Designing a minibinder against a DUF86 domain-containing protein

A protein surface that mixes charged and nonpolar side chains poses a chemical problem. Covering the nonpolar groups is favorable, but it can also strip water from neighboring charges, which then need new partners. The site considered here, on a DUF86 domain-containing protein from Acidobacteriota, is such a surface: mostly helical, with methionine, valine and phenylalanine among many acidic and basic residues.

The target sequence is: MKSRNDKLFLYDILESCKRIGEYTGGIEENVFKESRMLQDALVRNIEIIGEAAKNLTTEITDANSDLPWKEIMRMRDKIIHHYFRIDLDVVWQTVTFDIPVLEKRVAEIYEGLEDN

The starting minibinder, 93 residues long, is: MEFDEEAVNPLNKLLAKAMQSNEPPSDEELKEFYKKMDGKEVNEIVRELRKKLLKKYDELRENNEDNKEEARKVARMLFFNMFLLLYFSEDDE

Predicted starting complex, target first:
Amino acid sequence: MKSRNDKLFLYDILESCKRIGEYTGGIEENVFKESRMLQDALVRNIEIIGEAAKNLTTEITDANSDLPWKEIMRMRDKIIHHYFRIDLDVVWQTVTFDIPVLEKRVAEIYEGLEDN
Amino acid sequence: MEFDEEAVNPLNKLLAKAMQSNEPPSDEELKEFYKKMDGKEVNEIVRELRKKLLKKYDELRENNEDNKEEARKVARMLFFNMFLLLYFSEDDE
Repeated sequence: MKSRNDKLFLYDILESCKRIGEYTGGIEENVFKESRMLQDALVRNIEIIGEAAKNLTTEITDANSDLPWKEIMRMRDKIIHHYFRIDLDVVWQTVTFDIPVLEKRVAEIYEGLEDN
Repeated sequence: MEFDEEAVNPLNKLLAKAMQSNEPPSDEELKEFYKKMDGKEVNEIVRELRKKLLKKYDELRENNEDNKEEARKVARMLFFNMFLLLYFSEDDE
């Protein structure tokens, strides 16, 4: 309905990606596995990414269909319902590889909107 | 791939379908996939595919300019693969 909020939600995705990078910078996997606070912070930011993606209009998601928007949205649903049972190895792989790749692509989309 | 007789497995079919349709698999399709694995360790199989995709992605990045479109396709496969790992993480118990 309010398609003009897309830039705000893309910004929310980018900020959460940035925080994930800041929290994991210089951290070894074993430190992550021993820190409930870090685990909760990373999972929380993955949640925010999925929630923001749910609020994007089809105008944005159809124009950028090379990203797996619906999988990103469903990731949030799985985390909310079952987050105490999430495999920590999977969370670590997500935050150290997949989130940086996502951030780069979303930044390109966000910058495209500013040029308009 | 001729050495992929074992890899004519449900995972490769699920991935190919997801890449072709631009629609994610439904919960019912994902449950059917899990049944087809017949008690095999889904996470281990998905992680093995992930290793192959990561290697492919790194190779494509080394030849950057000619491979951008293919690298994006592999990156999308990696995202889908990560989604599967998260989706089935509860089933490790």

All structures and outcomes below are predictions from a structural model, plausible but untested by experiment.

The binder initially meets the target through a loop around positions 23 to 25, the start of helix 2, helices 3 and 4, and its tail. Every mutation is in the binder. Each variant is built on the best design so far, the incumbent, and its mutations are carried forward only if it replaces that design.

The first variant combines p.Pro24Gln and p.Ser26Asn, and predicted binding is reduced. In the starting loop, Pro24 rests against target Lys70 and Glu71, while Ser26 grazes target Arg74. The variant cannot be placed reliably, so its contacts are unknown. Proline restricts the backbone and may hold this loop in shape, but the two mutations cannot be judged separately.

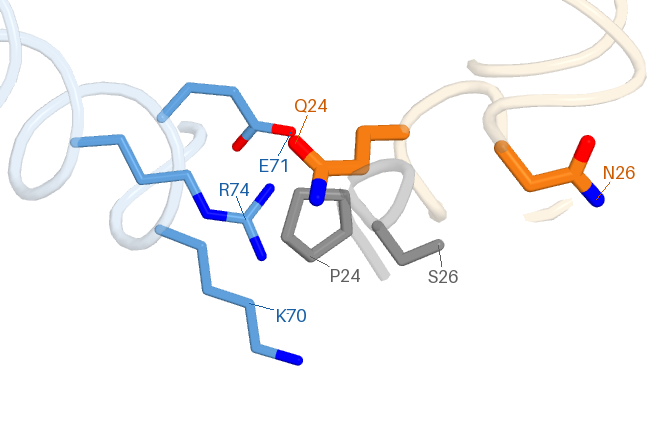
The mutations p.Pro24Gln and p.Ser26Asn, with old side chains in gray, new ones in orange, and target Lys70, Glu71 and Arg74 in blue. Only one of the repeated predictions is pictured each time, with dashes for its possible hydrogen bonds; the description keeps to bonds found in a majority of the models.

With p.Leu54Lys in helix 3 and p.Leu86Tyr in helix 4, predicted binding is improved, giving a new incumbent. Lys54 lies against target Phe97, as the leucine does. Tyr86 retains the contacts with target Met75 and Val90, reaches target Lys78 and Ile79, and hydrogen-bonds to target Thr94. A large ring tipped with a hydroxyl plausibly suits this mixed patch, although either mutation could supply the gain.

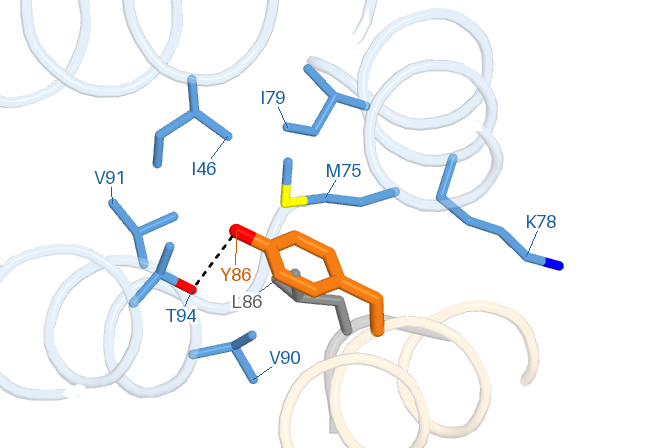
The mutation p.Leu86Tyr among target residues including Met75, Lys78, Ile79, Val90 and Thr94.

The pair p.Lys54Ile and p.Arg72Ile is predicted to be damaging. Ile54 still touches target Phe97. In helix 4, Arg72 forms a salt bridge with target Glu108 and lies against target Asp66 and Arg105, whereas Ile72 touches only the aspartate. The bridge may be worth more than relief from the like charge of target Arg105, though position 54 could also contribute.

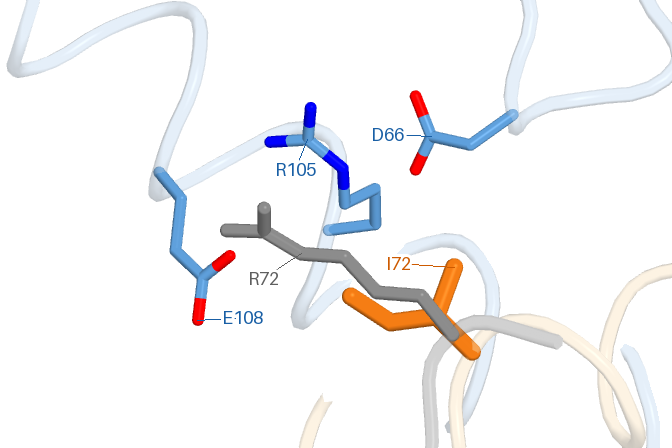
The mutation p.Arg72Ile beside target Asp66, Arg105 and Glu108.

A variant carrying p.Arg50Tyr and p.Lys54Glu in helix 3 is far less likely to bind, by the model. The incumbent's Arg50 hydrogen-bonds to target Gln93, pairs with target Asp98 and, like Lys54, touches target Phe97. No dependable arrangement emerges for the variant. Removing positive charges and adding a negative one near the target aspartate probably spoils the electrostatic match.

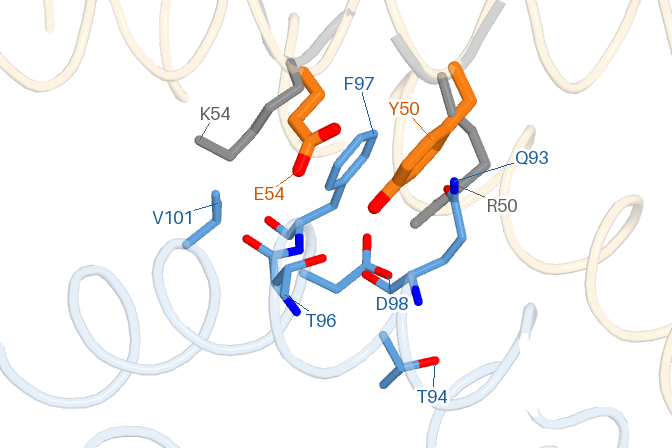
The mutations p.Arg50Tyr and p.Lys54Glu, laid onto the earlier design's pose, near target Gln93, Phe97 and Asp98.

Combining p.Glu44Ala, p.Lys54Met, p.Arg72Tyr and p.Phe83Gly reduces predicted binding. Position 44 in helix 3 makes no lasting contact either way, and Met54 touches target Val101 as well as target Phe97. Tyr72 replaces the salt bridge to target Glu108 with a hydrogen bond. In helix 4, Phe83 lies against target Glu71 and Arg74, while Gly83 only brushes the glutamate. Losing Arg72 again accompanies a setback, which is suggestive but does not isolate the cause.

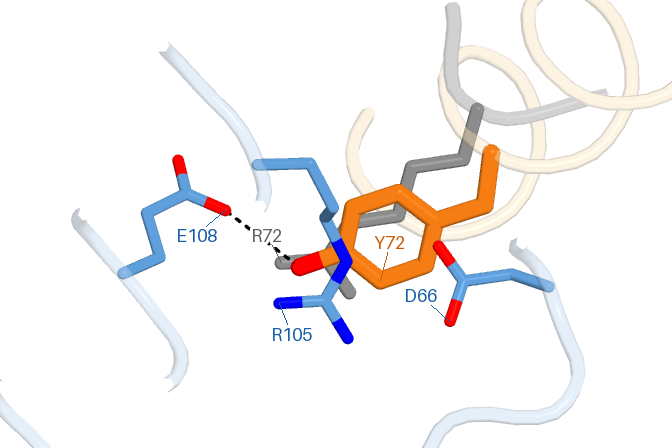
The mutation p.Arg72Tyr with target Asp66, Arg105 and Glu108.

On its own, p.Met82Leu in helix 4 is predicted to be advantageous, and it joins the incumbent. Leu82 preserves the methionine's contacts with target Met75 and Asp98 and adds target Thr94, while the binder's Leu78 now meets target Asp98. Leucine is branched and less flexible than methionine, so it may fill this space at a smaller cost in lost motion.

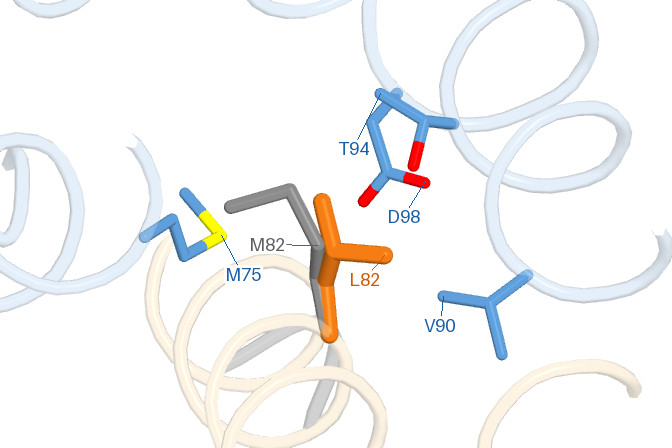
The mutation p.Met82Leu among target Met75, Val90, Thr94 and Asp98.

Next comes p.Asp58Phe in helix 3, which improves predicted binding and is kept. Asp58 has no stable partner on the target, but Phe58 settles against target Phe97. The binder's Tyr57 and Leu78 also regain contact with that ring, and Lys54 hydrogen-bonds to target Gln93. The likely benefit is a nonpolar cluster that shields the target's aromatic side chain from water.

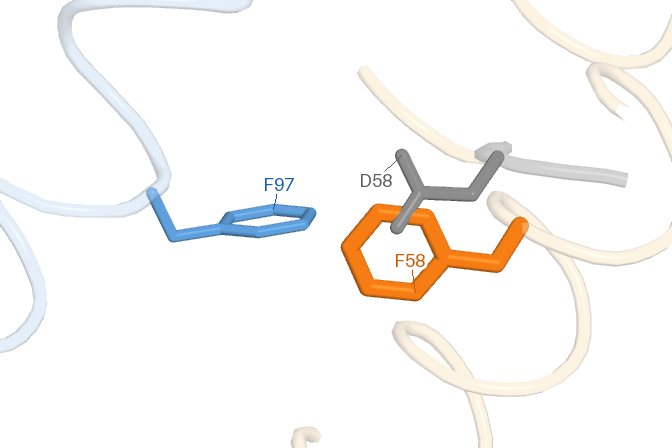
The mutation p.Asp58Phe beside target Phe97.

Together, p.Leu82Glu and p.Leu85Met in helix 4 are predicted to be severely damaging. In the incumbent, Leu82 sits against target Met75, Thr94 and Asp98, and Leu85 against target Val90. The model finds no convincing placement for the variant. Burying a carboxylate beside the target aspartate should be costly, although a contribution from Met85 cannot be excluded.

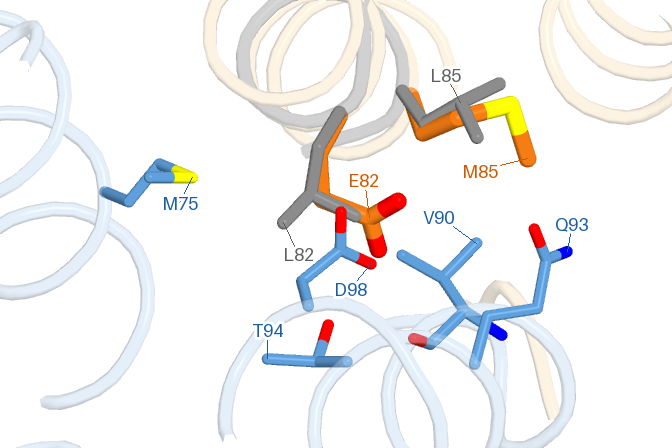
The mutations p.Leu82Glu and p.Leu85Met, laid onto the earlier design's pose, near target Met75, Val90, Thr94 and Asp98.

In the tail, p.Glu90Phe leaves predicted binding essentially unchanged, so the incumbent stays. Glu90 hydrogen-bonds to target His82, whereas Phe90 spreads across target Lys78, His82, Arg85 and Ile86. Broader contact does not necessarily make a better design. Perhaps the cost of ordering a mobile tail offsets the added packing.

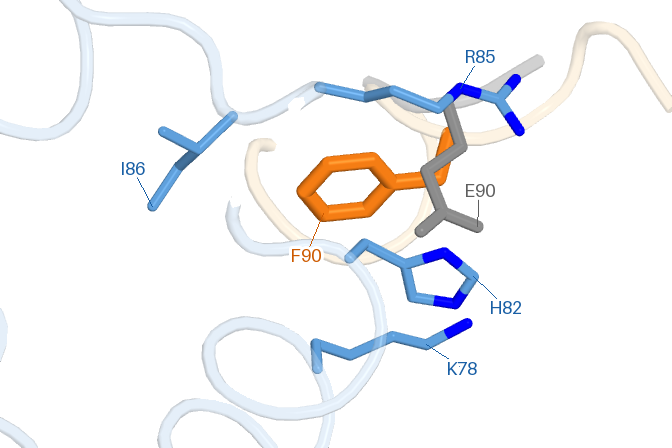
The mutation p.Glu90Phe with target Lys78, His82, Arg85 and Ile86.

When p.Arg76Leu and p.Leu78Phe are made in helix 4, predicted binding is greatly reduced. Beforehand, Arg76 lies against target Asp66 and Leu78 against target Phe97; afterward, the binder's position is too uncertain to assign contacts. Leucine removes a positive charge beside an acid, and phenylalanine may crowd the cluster around the target's ring. Either could be responsible.

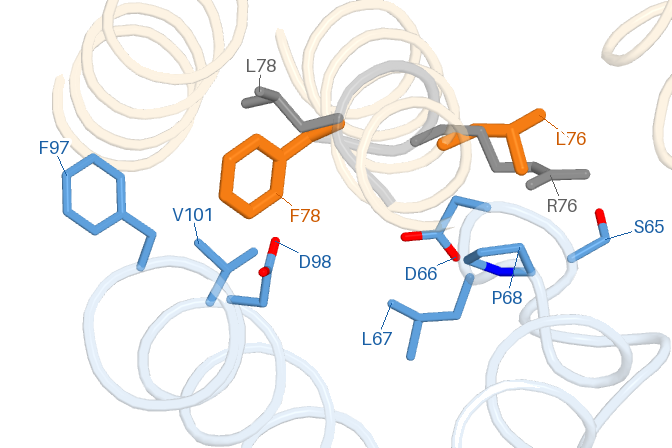
The mutations p.Arg76Leu and p.Leu78Phe with target residues including Asp66, Pro68, Phe97 and Val101.

With p.Arg76Lys and p.Phe79Met in helix 4, the design is more likely to bind, by the model, and becomes the incumbent. Lys76 keeps a positive charge against target Asp66, touches target Pro68 and hydrogen-bonds to the backbone of target Ser65. Met79 retains the phenylalanine's contacts with target Leu67, Pro68, Val101 and Leu102 but leaves target Asp98. Both the new hydrogen bond and a more adaptable nonpolar side chain could help.

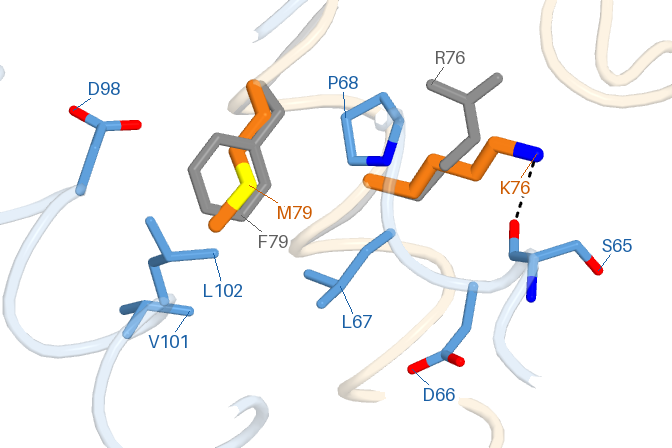
The mutations p.Arg76Lys and p.Phe79Met near target Ser65, Asp66, Leu67, Pro68, Val101 and Leu102.

The loop mutation p.Pro25Leu is predicted to be tolerated, with no clear gain, and is not retained. Both residues form a backbone hydrogen bond with target Arg74. An interaction made through the main chain can survive a change of side chain, which probably explains the indifference.

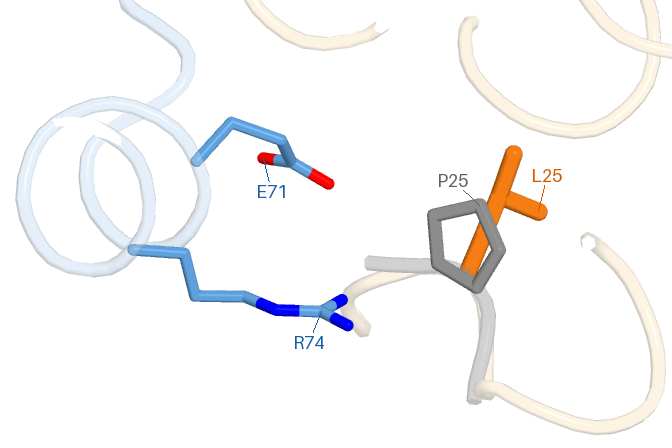
The mutation p.Pro25Leu beside target Glu71 and Arg74.

After p.Ala71Thr in helix 4 and p.Glu90Pro in the tail, predicted binding is about the same, and the incumbent stands. Neither residue at position 71 engages the target consistently. Glu90 has no persistent contact in this incumbent, and Pro90 only skims target Arg85, so little changes at the interface.

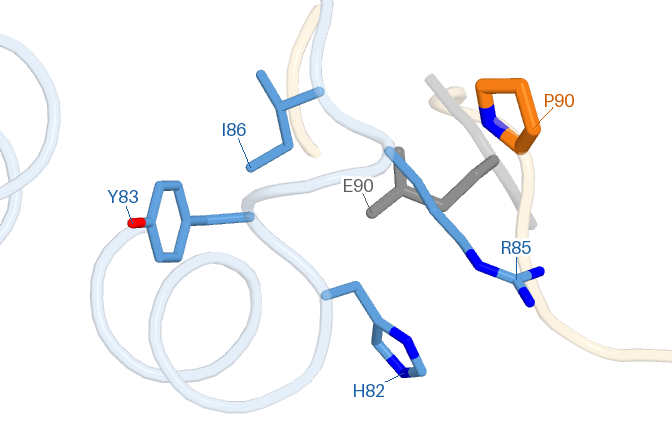
The mutation p.Glu90Pro near target His82, Tyr83, Arg85 and Ile86.

The set p.Arg61Glu, p.Phe83Gly, p.Glu90Pro and p.Glu93Gln is predicted to be advantageous, and all four are carried forward. In helix 3, Arg61 sits near the like charge of target Lys104, whereas Glu61 forms a salt bridge with it. Gly83 gives up packing against target Glu71, Arg74 and Met75, keeping just a glancing contact with the glutamate. Tail positions 90 and 93 have no regular partners before or after. Elsewhere, the binder's Asn22 gains hydrogen bonds to the backbone of target Ser65 and Leu67. Turning repulsion into attraction is an appealing explanation, but this variant does not isolate it.

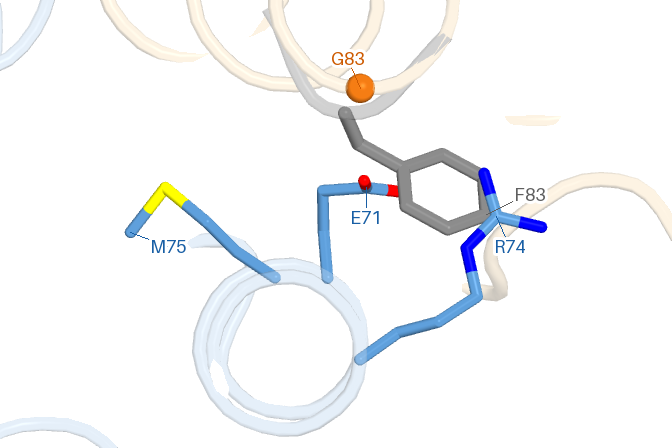
The mutation p.Phe83Gly with target Glu71, Arg74 and Met75.

Pairing p.Glu23Asp with p.Gly83Ala makes the design less likely to bind, by the model. The loop's Glu23 forms a salt bridge with target Lys70, which the shorter Asp23 does not maintain. Ala83 rests on target Glu71, while the binder's Pro24 loses that contact and Asn22 loses its hydrogen bonds to the target backbone. The loop seems to loosen, whether through the shorter acid, the added methyl group or both.

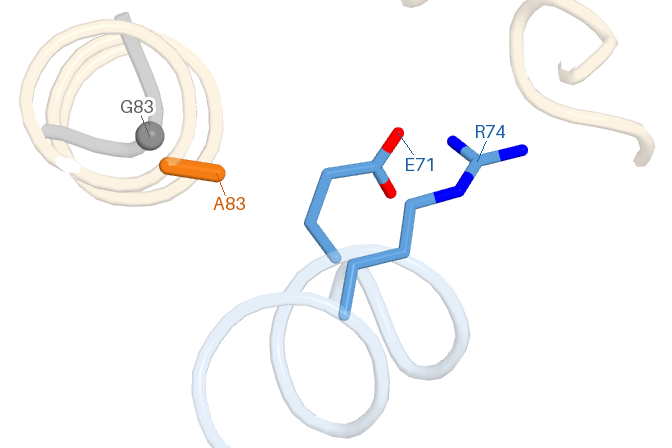
The mutation p.Gly83Ala beside target Glu71 and Arg74.

With p.Asn64Pro in helix 4, predicted binding is practically unchanged, and the mutation is not adopted. Asn64 scarcely reaches target Lys104, and Pro64 has no lasting contact. The binder's Tyr87 picks up target Lys78 without evident benefit. Proline often disrupts helices, but it appears to be accommodated at this peripheral position.

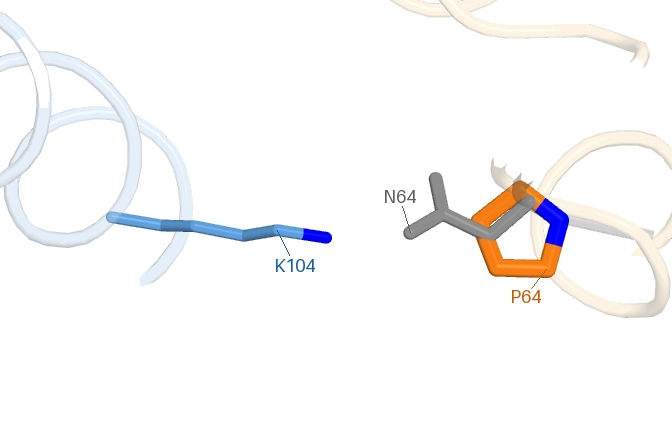
The mutation p.Asn64Pro near target Lys104.

The single mutation p.Glu61Tyr is predicted to be highly damaging. Tyr61 touches target Lys104 but cannot reproduce the glutamate's salt bridge. The binder shifts, separating Asn22 from target Ser65 and Leu67, and Pro24 from target Lys70. This supports a role for the charge pair, though the ring's bulk may also matter, since earlier incumbents manage with arginine here.

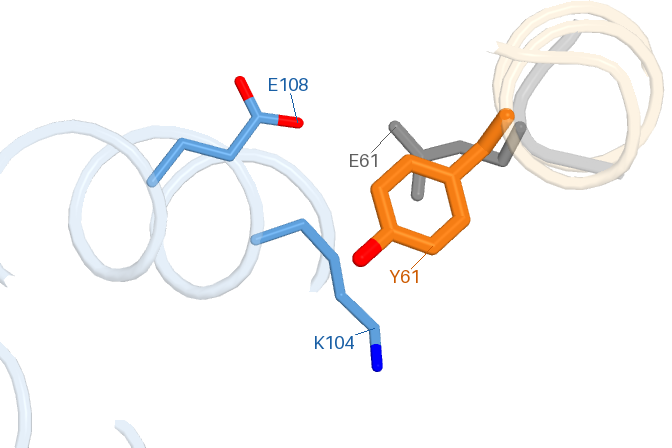
The mutation p.Glu61Tyr, with the old binder laid onto the new pose, near target Lys104 and Glu108.

In helix 2, p.Tyr34Met is predicted to be tolerated but offers no clear advantage, leaving the incumbent in place. Neither side chain makes sustained contact with the target. At target Gln93, the binder's Lys54 gains a hydrogen bond while Arg50 loses its packing, an exchange of apparently little consequence.

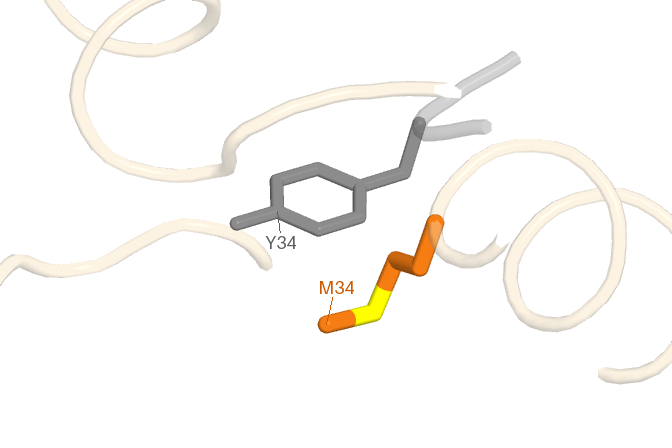
The mutation p.Tyr34Met, with no target residue close enough to be drawn.

Introducing p.Leu82Lys sharply reduces predicted binding. Leu82 lies against target Thr94 and Asp98, but Lys82 finds no stable partner, even with that aspartate available. The binder moves, and Asn22 and Pro24 again lose target contacts. Together with the earlier glutamate variant, this suggests that position 82 is too enclosed to accept a charge of either sign.

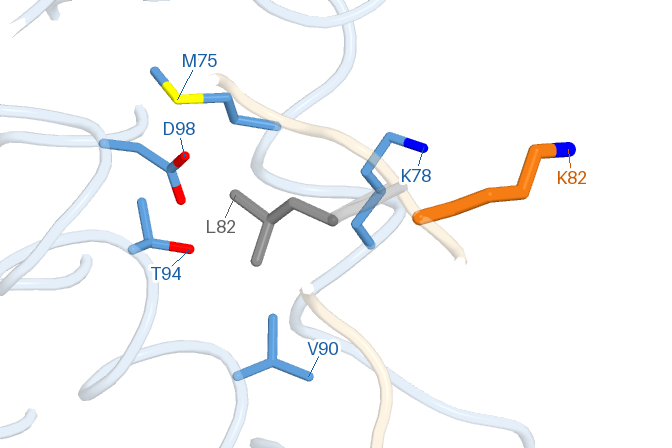
The mutation p.Leu82Lys among target Met75, Lys78, Val90, Thr94 and Asp98.

The best design overall carries p.Leu54Lys, p.Asp58Phe, p.Arg61Glu, p.Arg76Lys, p.Phe79Met, p.Met82Leu, p.Phe83Gly, p.Leu86Tyr, p.Glu90Pro and p.Glu93Gln. Its predicted binding is greatly improved over the start, and its interface is modelled with confidence.

Its sequence is: MEFDEEAVNPLNKLLAKAMQSNEPPSDEELKEFYKKMDGKEVNEIVRELRKKLKKKYFELEENNEDNKEEARKVAKMLMFNLGLLYYFSPDDQ

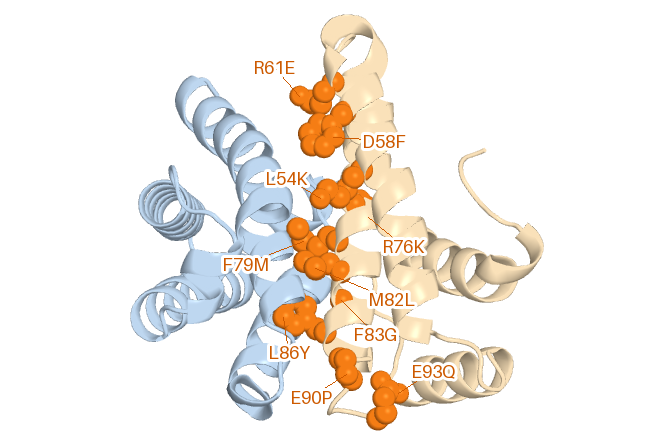
The whole final complex, with the target in pale blue, the binder in pale orange and the side chains that differ from the start as orange spheres.

Against this target, the predictions favor a largely nonpolar center. The clearest evidence, from single mutations, supports leucine at binder position 82, against target Thr94 and Asp98, and phenylalanine at 58, joining Tyr57 and Leu78 around target Phe97. Tyrosine at 86, which combines packing with a hydrogen bond, and methionine at 79, against target Pro68, also appear suitable, although each arrives with another mutation.

Around that center, the predictions favor complementary charges with enough reach: Glu23 for target Lys70, Arg50 for target Asp98, Glu61 for target Lys104, Arg72 for target Glu108, and Lys76 beside target Asp66. Of these positions, only 61 is tested alone. The substitutions tried at binder positions 25, 34, 64, 71 and 90 make little difference, and the separate value of Lys54 and Gly83 remains unresolved. The predictions argue most directly against a charge at 82 or tyrosine at 61 and, with less certainty, against enlarging Leu78, replacing Pro24 or giving up the surrounding salt bridges.